A helical surface that mixes charged side chains with exposed leucines poses a chemical problem: a binder must replace the water around the charges while covering the nonpolar patches beside them. The target here, a helix-turn-helix transcriptional regulator from the Vibrio harveyi group, offered such a surface to an antibody Fv.

Target sequence: MLENYPQKTILDFVSMEEMQSLFGSRRSIYDQIQDGRLPKPLNPYGNRRMWPKSEILELQRAILLGYTKPQIKELVVELTAKRKELAESLVSPQEQKTELAK

Starting Fv: VH: EVQLQQSGAELVKPGASVKLSCKASGYTFTYSTIHWVKQRPGRGLEWIGRILPSAGIIKYNLKFKSKATLTVDKPSSTAYMQLSSLTSEDSAVYYCARLGHFLYDTFDYWGQGTTLTVSS VL: QAVVTQESALTTSPGETVTLTCRSSTGAVIRLAYINWVQEKPRHLFTGLIGGTSNRVPGVPARFSGSLIGNKAALTITGAQTEDEAIYFCALGTFLQSVFGGGTKLTVL

In silico complex, binder last:
Amino acid sequence: MLENYPQKTILDFVSMEEMQSLFGSRRSIYDQIQDGRLPKPLNPYGNRRMWPKSEILELQRAILLGYTKPQIKELVVELTAKRKELAESLVSPQEQKTELAK
Amino acid sequence: EVQLQQSGAELVKPGASVKLSCKASGYTFTYSTIHWVKQRPGRGLEWIGRILPSAGIIKYNLKFKSKATLTVDKPSSTAYMQLSSLTSEDSAVYYCARLGHFLYDTFDYWGQGTTLTVSS
Amino acid sequence: QAVVTQESALTTSPGETVTLTCRSSTGAVIRLAYINWVQEKPRHLFTGLIGGTSNRVPGVPARFSGSLIGNKAALTITGAQTEDEAIYFCALGTFLQSVFGGGTKLTVL
Repeated sequence: MLENYPQKTILDFVSMEEMQSLFGSRRSIYDQIQDGRLPKPLNPYGNRRMWPKSEILELQRAILLGYTKPQIKELVVELTAKRKELAESLVSPQEQKTELAK
Repeated sequence: EVQLQQSGAELVKPGASVKLSCKASGYTFTYSTIHWVKQRPGRGLEWIGRILPSAGIIKYNLKFKSKATLTVDKPSSTAYMQLSSLTSEDSAVYYCARLGHFLYDTFDYWGQGTTLTVSS
Repeated sequence: QAVVTQESALTTSPGETVTLTCRSSTGAVIRLAYINWVQEKPRHLFTGLIGGTSNRVPGVPARFSGSLIGNKAALTITGAQTEDEAIYFCALGTFLQSVFGGGTKLTVL
């Protein structure tokens, strides 16, 4: 029986085009990134800049809950810090053992 | 398997400080938040605060901001909560809990609790 | 600010379906928070059941399910068992804070 373990979860990403419909123009998105109100994008599949969907949903909830600008910035720091956990959660236990044995 | 092992019972005098510990094992300590919760008989659970060890981001319940101080020691995978200026109102069982699961925050694992008695 | 309210006690029988509810004094906030359900058994044994409103913690029996019903979070136990007699807490979580309800004492007779 498979447990409710994250290794079977396919991670969704939000594209730059989708981000523009949510957060404004490309320029505005980069201004918000520089100001620390949006996390930096990833390149999960090469040259395409994308954001984990879970991070964008968390930011939308924060906006709807009326978080202040400093609270949003601190949330972005936490989301960015958790990216290593996110990456490790996608690696199977067998792949982790193989990598450690090297 | 994930475990949160808390320090033993404490008997302390009013006005003193105490430092409670919560040692984590079975997962990567730095990436999940550790939450602290107070339980008194008949009063349910009160959330004290939480800390993300990797980034050092701490959030406190305003009620406890001047009472509790949360820290971590990453090499030992141990979270600490210091309670200052103790009174009888601080007598309780204190828990640490992990808020894990990478897609949805869940209080999946809890420590066994530390009983604190503040007595003259 | 938010007060989280749960039934103080519920009684059910083995095999019956029972639903515990959890609401916030600020209504719609429950749809924006992460909802956790936690079980307390005797001798302060706390076990997480549900996180993210509906996601079961690994190892939790399938008879436990979480959902939203209107402006309430719900924990449903489909086919209650005697070992399910416990106190059940809900918690509303955001980045800034978590707020626990008062807990529901479930009796299974």

All structures and outcomes were computed rather than measured, so each binding change reflects a prediction about that mutant's interface. Numbering runs sequentially along each chain, and binder residues are marked VH or VL. Each mutant was compared with the parent sequence, the best design up to that point.

At the start, VH Arg50 and VH Lys59 formed salt bridges with target Glu78 and Glu74, respectively. VL Phe95 and VL Leu96 lay against target Tyr67, while VH Phe102 rested on target Leu86.

For VH I57L, the predicted binding outcome was a wash, and the parent sequence was retained. The isoleucine, in CDR-H2, had lain against target Val77 and Glu78. In a shifted pose, leucine met Glu74 and Glu78 instead. Moving the branch point apparently exchanged one modest contact for another.

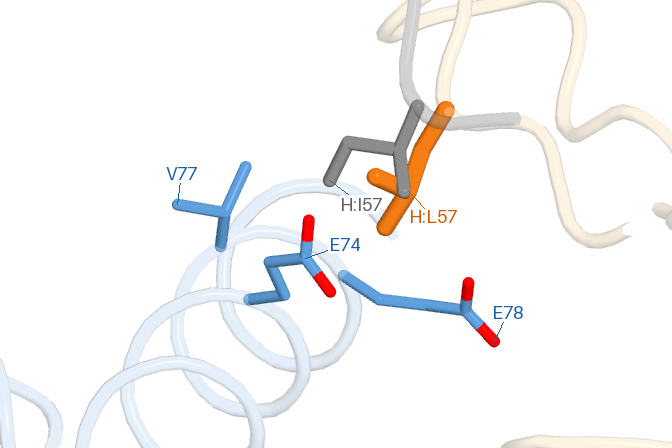
VH I57L beside target Glu74, Val77 and Glu78, with the old side chain in gray, the new one in orange and target residues in blue. These views use one predicted model apiece and draw its polar contacts as dashes; the text goes by what most predictions agree on, which may be fewer bonds.

VL L96S probably brought a large loss in predicted affinity and was discarded. The CDR-L3 leucine had fitted against target Tyr67 and Gln71, whereas the serine mutant could not be placed reliably on the target. A small, polar side chain presumably could not replace the nonpolar surface that leucine offered the tyrosine ring.

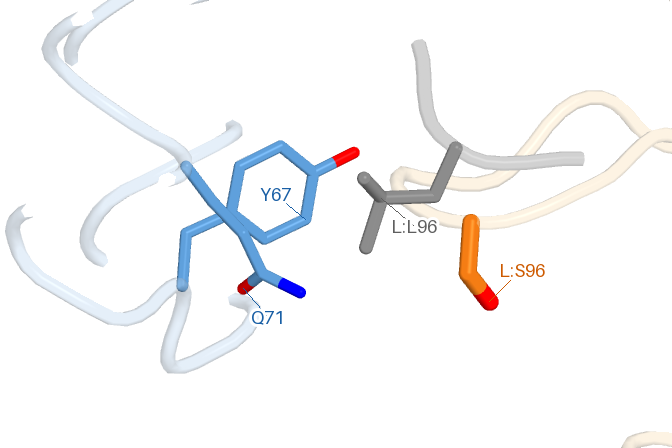
VL L96S laid onto the parent's pose, with target Tyr67 and Gln71.

The VL R56L mutant was predicted to bind about as tightly as the parent sequence and was not kept. This CDR-L2 arginine had only grazed target Asn4, and leucine made no consistent contact. Even removing a charge seemed to matter little so far toward the edge.

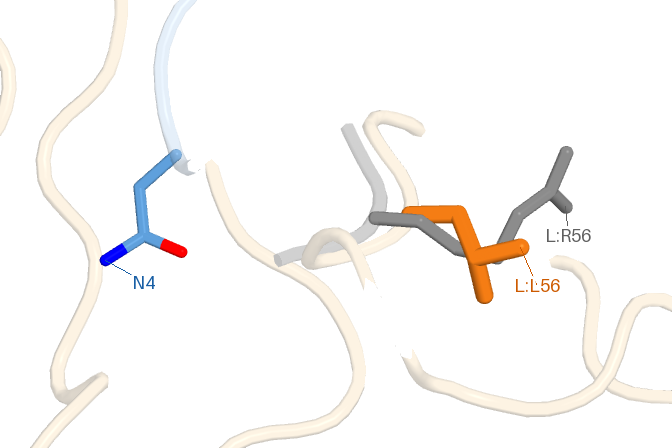
VL R56L near target Asn4.

For VH F102D, the computed outcome was a loss, so the parent sequence stood. The CDR-H3 ring had covered target Leu86 and Ser89, but aspartate found no lasting partner. The pose moved and brought VH His101 against target Glu85, evidently without making up the difference. A short carboxylate is a poor cover for leucine and may also have been unwelcome on this acidic helix.

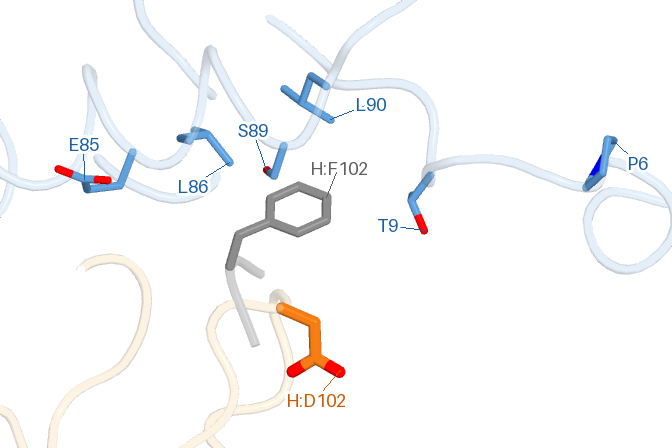
VH F102D with nearby target residues, including Glu85, Leu86, Ser89 and Leu90.

VL Y34H gave a probable gain in modelled affinity and became the parent sequence. The CDR-L1 tyrosine had hydrogen-bonded to target Glu58 and Arg61 and leaned on the arginine. After the pose adjusted, histidine kept the bond to Glu58 and lay against that residue, giving up Arg61. The contacts alone did not explain the gain, though the smaller ring may have let the surfaces settle together better.

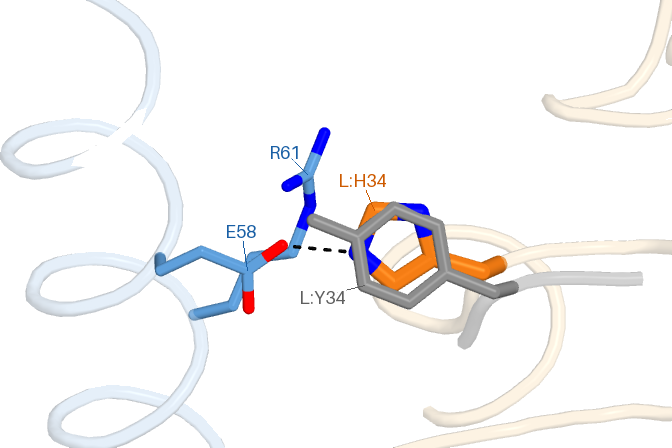
VL Y34H beside target Glu58 and Arg61.

The VH R50D mutant was expected to bind less tightly than this new parent and was rejected. Reversing the charge in CDR-H2 removed the salt bridge to target Glu78, and aspartate made no stable contact. As the pose shifted, VH Lys59 left target Glu74 for Glu78. One cation was thus left to serve a pair of acids, a likely reason for the loss.

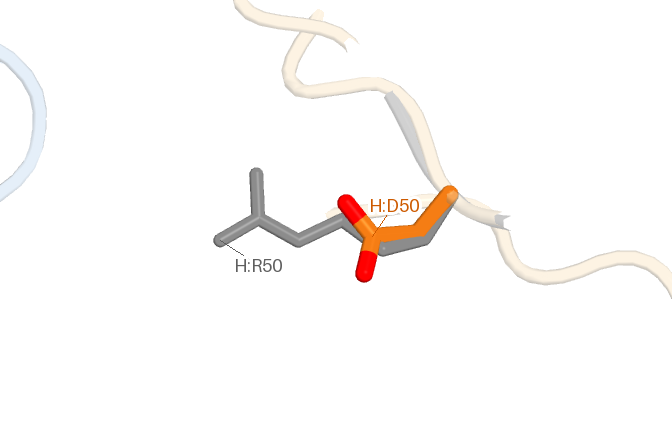
VH R50D with the old binder laid onto the new pose and no target residue close enough to be drawn.

For VH T28R + VH I57H + VH Y109E + VL L96W, the predicted outcome was a large loss, and none was kept. No dependable complex emerged. In the parent, VH Thr28 had brushed target Met1, VH Tyr109 had no regular partner, and VH Ile57 had contacted target Glu74, Val77 and Glu78. Tryptophan at the already sensitive VL position 96 may have crowded target Tyr67 and Gln71, but the changes could not be judged separately.

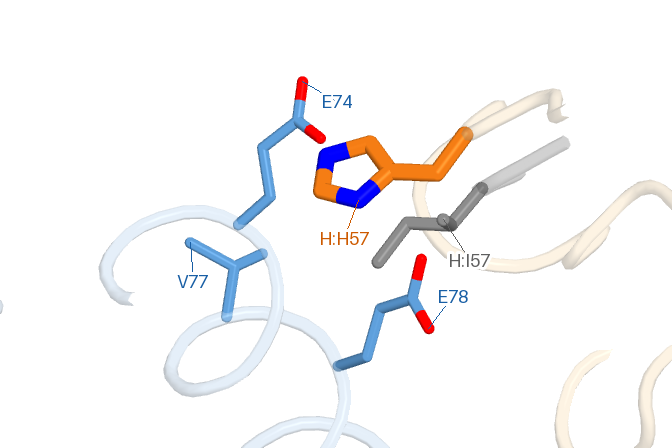
VH I57H with target Glu74, Val77 and Glu78.

VH S54W + VH F102N + VH Y109K + VL H34F probably caused a steep fall in computed affinity and was dropped. Its placement was also uncertain. Asparagine replaced a ring that, in this parent, touched target Tyr5, Thr9, Leu11 and Leu86. Phenylalanine could not reproduce the hydrogen bond from VL His34 to target Glu58, and tryptophan added bulk where VH Ser54 had skimmed target Ala81. Any of these might have contributed, while VH position 109 had lain outside the interface.

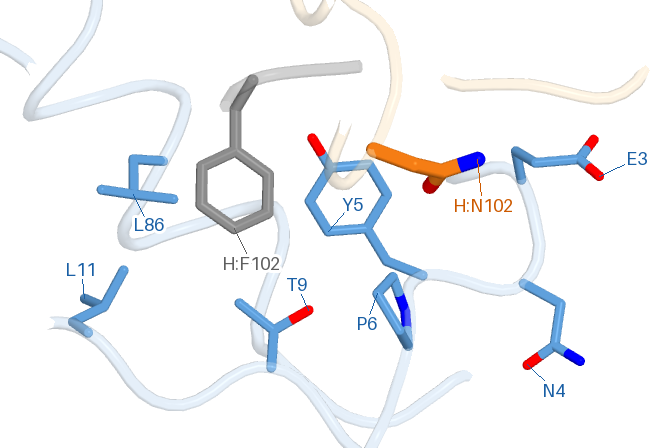
VH F102N laid onto the parent's pose, with target residues including Tyr5, Thr9, Leu11 and Leu86.

The VH Y27I + VH A55W + VH I57K + VL F95Q mutant was predicted to bind far less tightly, leaving the parent sequence in place. It yielded no trustworthy pose. VL Phe95 had nestled among target Tyr67, Glu74, Leu75 and Glu78, with a backbone hydrogen bond to Tyr67. Glutamine keeps that backbone but lacks the broad nonpolar face, making it a plausible cause. However, the mutant also added bulk near target Ala81 and a charge near Val77, and it altered the noncontacting VH Tyr27.

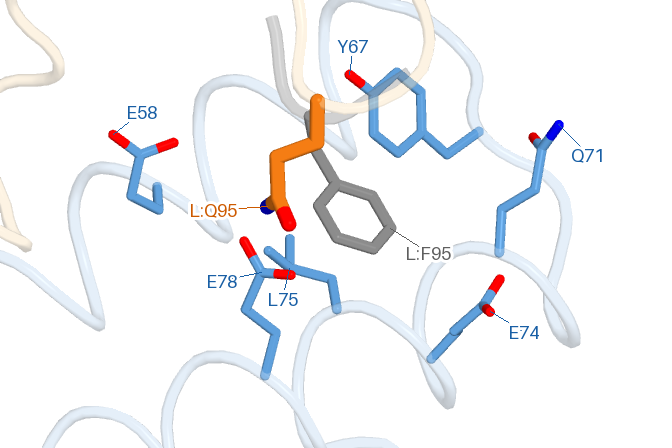
VL F95Q laid onto the parent's pose, with target residues including Tyr67, Glu74, Leu75 and Glu78.

For VH G26E + VH A55T + VH Y109I, the modelled outcome was a wash, and the changes were not carried forward. VH positions 26 and 109 stayed clear of the target. The new threonine lightly touched target Val77 as well as Ala81, which alanine had grazed. The pose moved and VH Phe102 lost target Thr9, with no evident net cost.

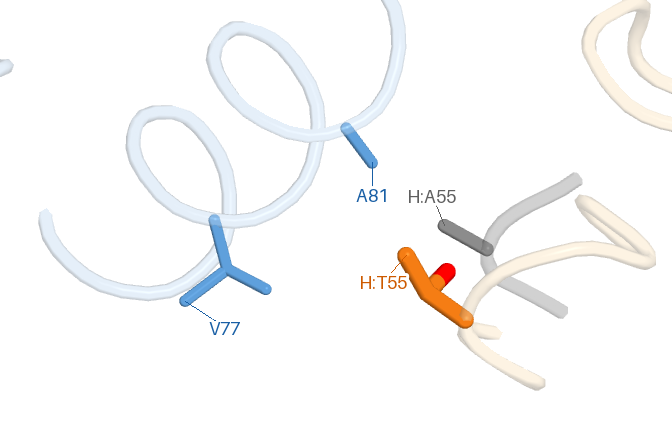
VH A55T near target Val77 and Ala81.

VH H101L + VH L103Y + VL V29L + VL R31L gave a probable gain in predicted affinity and became the parent sequence. Both CDR-H3 positions had previously made only glancing contacts. In the new pose, VH Leu101 lay against target Lys82, Glu85 and Leu86, while VH Tyr103 met target Glu58, Leu79 and Lys82 and hydrogen-bonded to Glu78. Lysine and glutamate have nonpolar stems, so such side chains can cover them while leaving their charged tips free.

Meanwhile, VH Phe102 let go of target Thr9 and Leu11. VL position 29 still only brushed target Leu65, and VL position 31 remained unengaged. The CDR-H3 pair was therefore the likelier source of the gain, although no mutant isolated it.

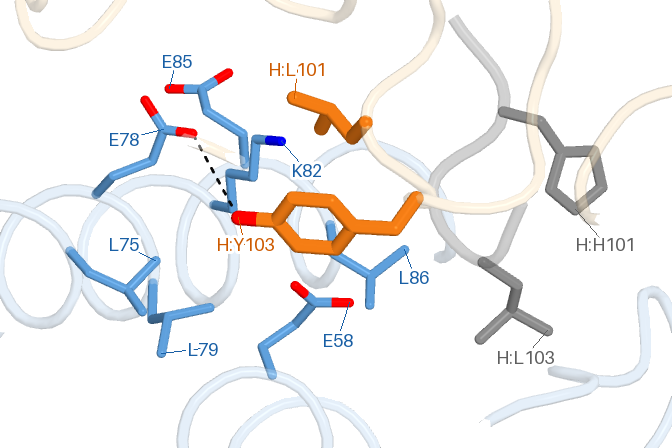
VH H101L + VH L103Y with the old binder laid onto the new pose, and target residues including Glu78, Leu79, Lys82, Glu85 and Leu86.

The VL L32F mutant was expected to bind less tightly than its parent and was set aside. Both side chains contacted target Leu64 and Leu65, but the pose shifted and the hydrogen bond from the CDR-L1 backbone to target Arg61 disappeared. The larger ring may have held the loop too far from the helix.

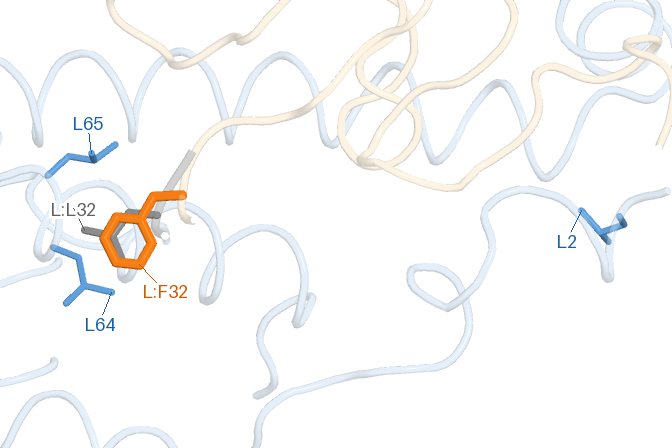
VL L32F with target Leu2, Leu64 and Leu65.

For VH Y31H + VH L101R + VL H34Y + VL F95Y, the computed outcome was a large loss, so the parent sequence remained. VH Tyr31 had hydrogen-bonded to the backbone of target Glu88 and touched Ser89, whereas histidine lay against Lys84 and Glu85. Arginine at VH position 101 only skimmed target Glu85 and Ser89, surrendering leucine's close fit.

The light chain actually gained hydrogen bonds in the shifted pose: VL Tyr34 to target Arg61, VL Tyr95 to Glu74 and VL Thr94 to Tyr67. These apparently could not offset the VH losses or the reversal of the earlier favorable change at VL position 34.

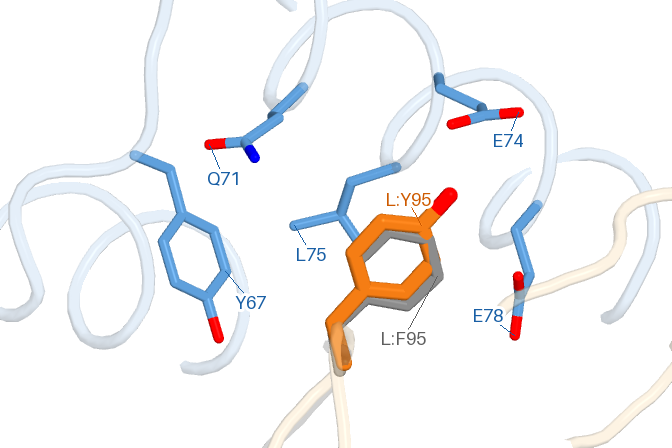
VL F95Y among target Tyr67, Gln71, Glu74, Leu75 and Glu78.

VH T33Y + VH I57L + VH I58T probably raised the modelled affinity and became the parent sequence. VH Thr33 in CDR-H1 had not engaged the target, but tyrosine reached across, lay against Glu78 and hydrogen-bonded to Glu78 and Lys82. Its hydroxyl can both donate and accept, which suits an acid beside a base. VH Leu57 kept target Glu78 but lost Val77, and VH position 58 remained out of contact.

As the pose moved, VH Tyr31 bonded to target Glu88, VH Phe102 reached Leu90 and VL Thr94 bonded to Tyr67, while VH Leu52 left Glu78. Since VH I57L alone had been neutral in an earlier background, the tyrosine was the likeliest contributor, though it was never tested alone.

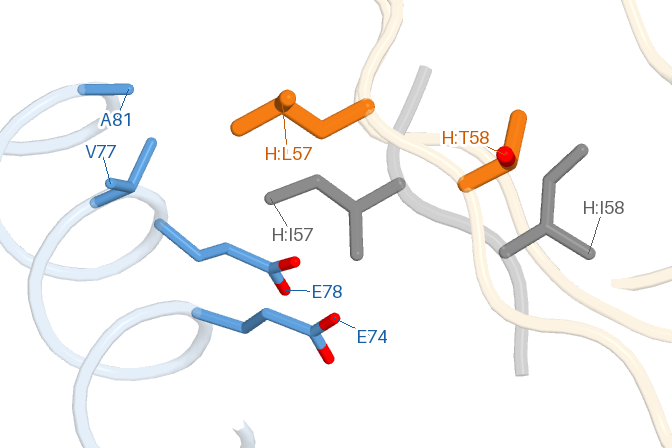
VH I57L + VH I58T near target Glu74, Val77, Glu78 and Ala81.

The VH Y31T + VH Y33R + VH L101Y mutant was predicted to bind far less tightly and was discarded. Threonine retained target Glu85 but lost Glu88 and Ser89. Arginine formed a salt bridge with target Glu78, yet placed its charge close to Lys82, a likely repulsion. Tyrosine at VH position 101 merely grazed Lys82, losing leucine's hold on Glu85 and Leu86. In the shifted pose, VH Leu52 regained target Glu78 and VH Phe102 lost Leu90. The blame could not be assigned to any one change.

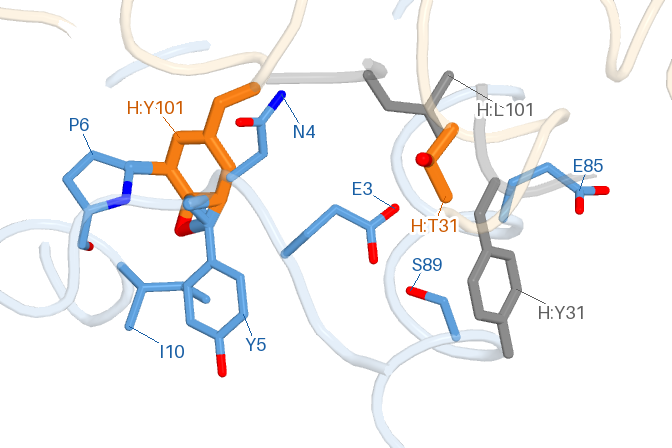
VH Y31T + VH L101Y with target residues including Tyr5, Pro6, Glu85 and Ser89.

The best design overall thus carried VH T33Y + VH I57L + VH I58T + VH H101L + VH L103Y + VL V29L + VL R31L + VL Y34H. It was predicted to bind far better than the starting Fv, with a confidently modelled interface. In that model, VH Tyr104 and VH Asp105 engaged target Lys8, the latter through a salt bridge, while VH Tyr103 no longer figured among the main contacts.

Final Fv: VH: EVQLQQSGAELVKPGASVKLSCKASGYTFTYSYIHWVKQRPGRGLEWIGRILPSAGLTKYNLKFKSKATLTVDKPSSTAYMQLSSLTSEDSAVYYCARLGLFYYDTFDYWGQGTTLTVSS VL: QAVVTQESALTTSPGETVTLTCRSSTGALILLAHINWVQEKPRHLFTGLIGGTSNRVPGVPARFSGSLIGNKAALTITGAQTEDEAIYFCALGTFLQSVFGGGTKLTVL

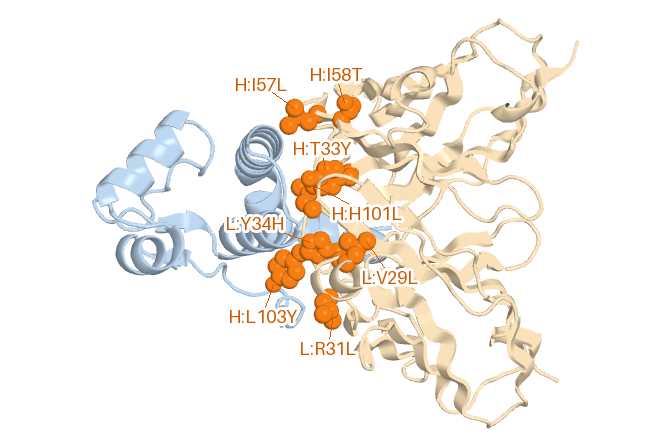
The whole final complex, with the target in pale blue, the binder in pale orange and side chains that differ from the start as orange spheres.

The predictions favored nonpolar side chains of suitable size on the target's exposed patches: VL Leu96 at Tyr67, VL Leu32 at Leu64 and Leu65, and VH Phe102 at Leu86. They also favored compact VL His34 at target Glu58 and positive charges facing target Glu78 and Glu74, supplied by VH Arg50 and VH Lys59. Combined mutants gave less direct support to VL Phe95 near target Leu75, VH Leu101 along Lys82 to Leu86, VH Tyr31 at Glu88, and neutral VH Tyr33 between Glu78 and Lys82.

The predictions argued against small polar replacements at the nonpolar anchors, an acid facing target Glu78, extra bulk at VL position 32 and, more tentatively, a cation beside target Lys82. Added hydrogen bonds or salt bridges did not rescue mutants that also gave up close packing.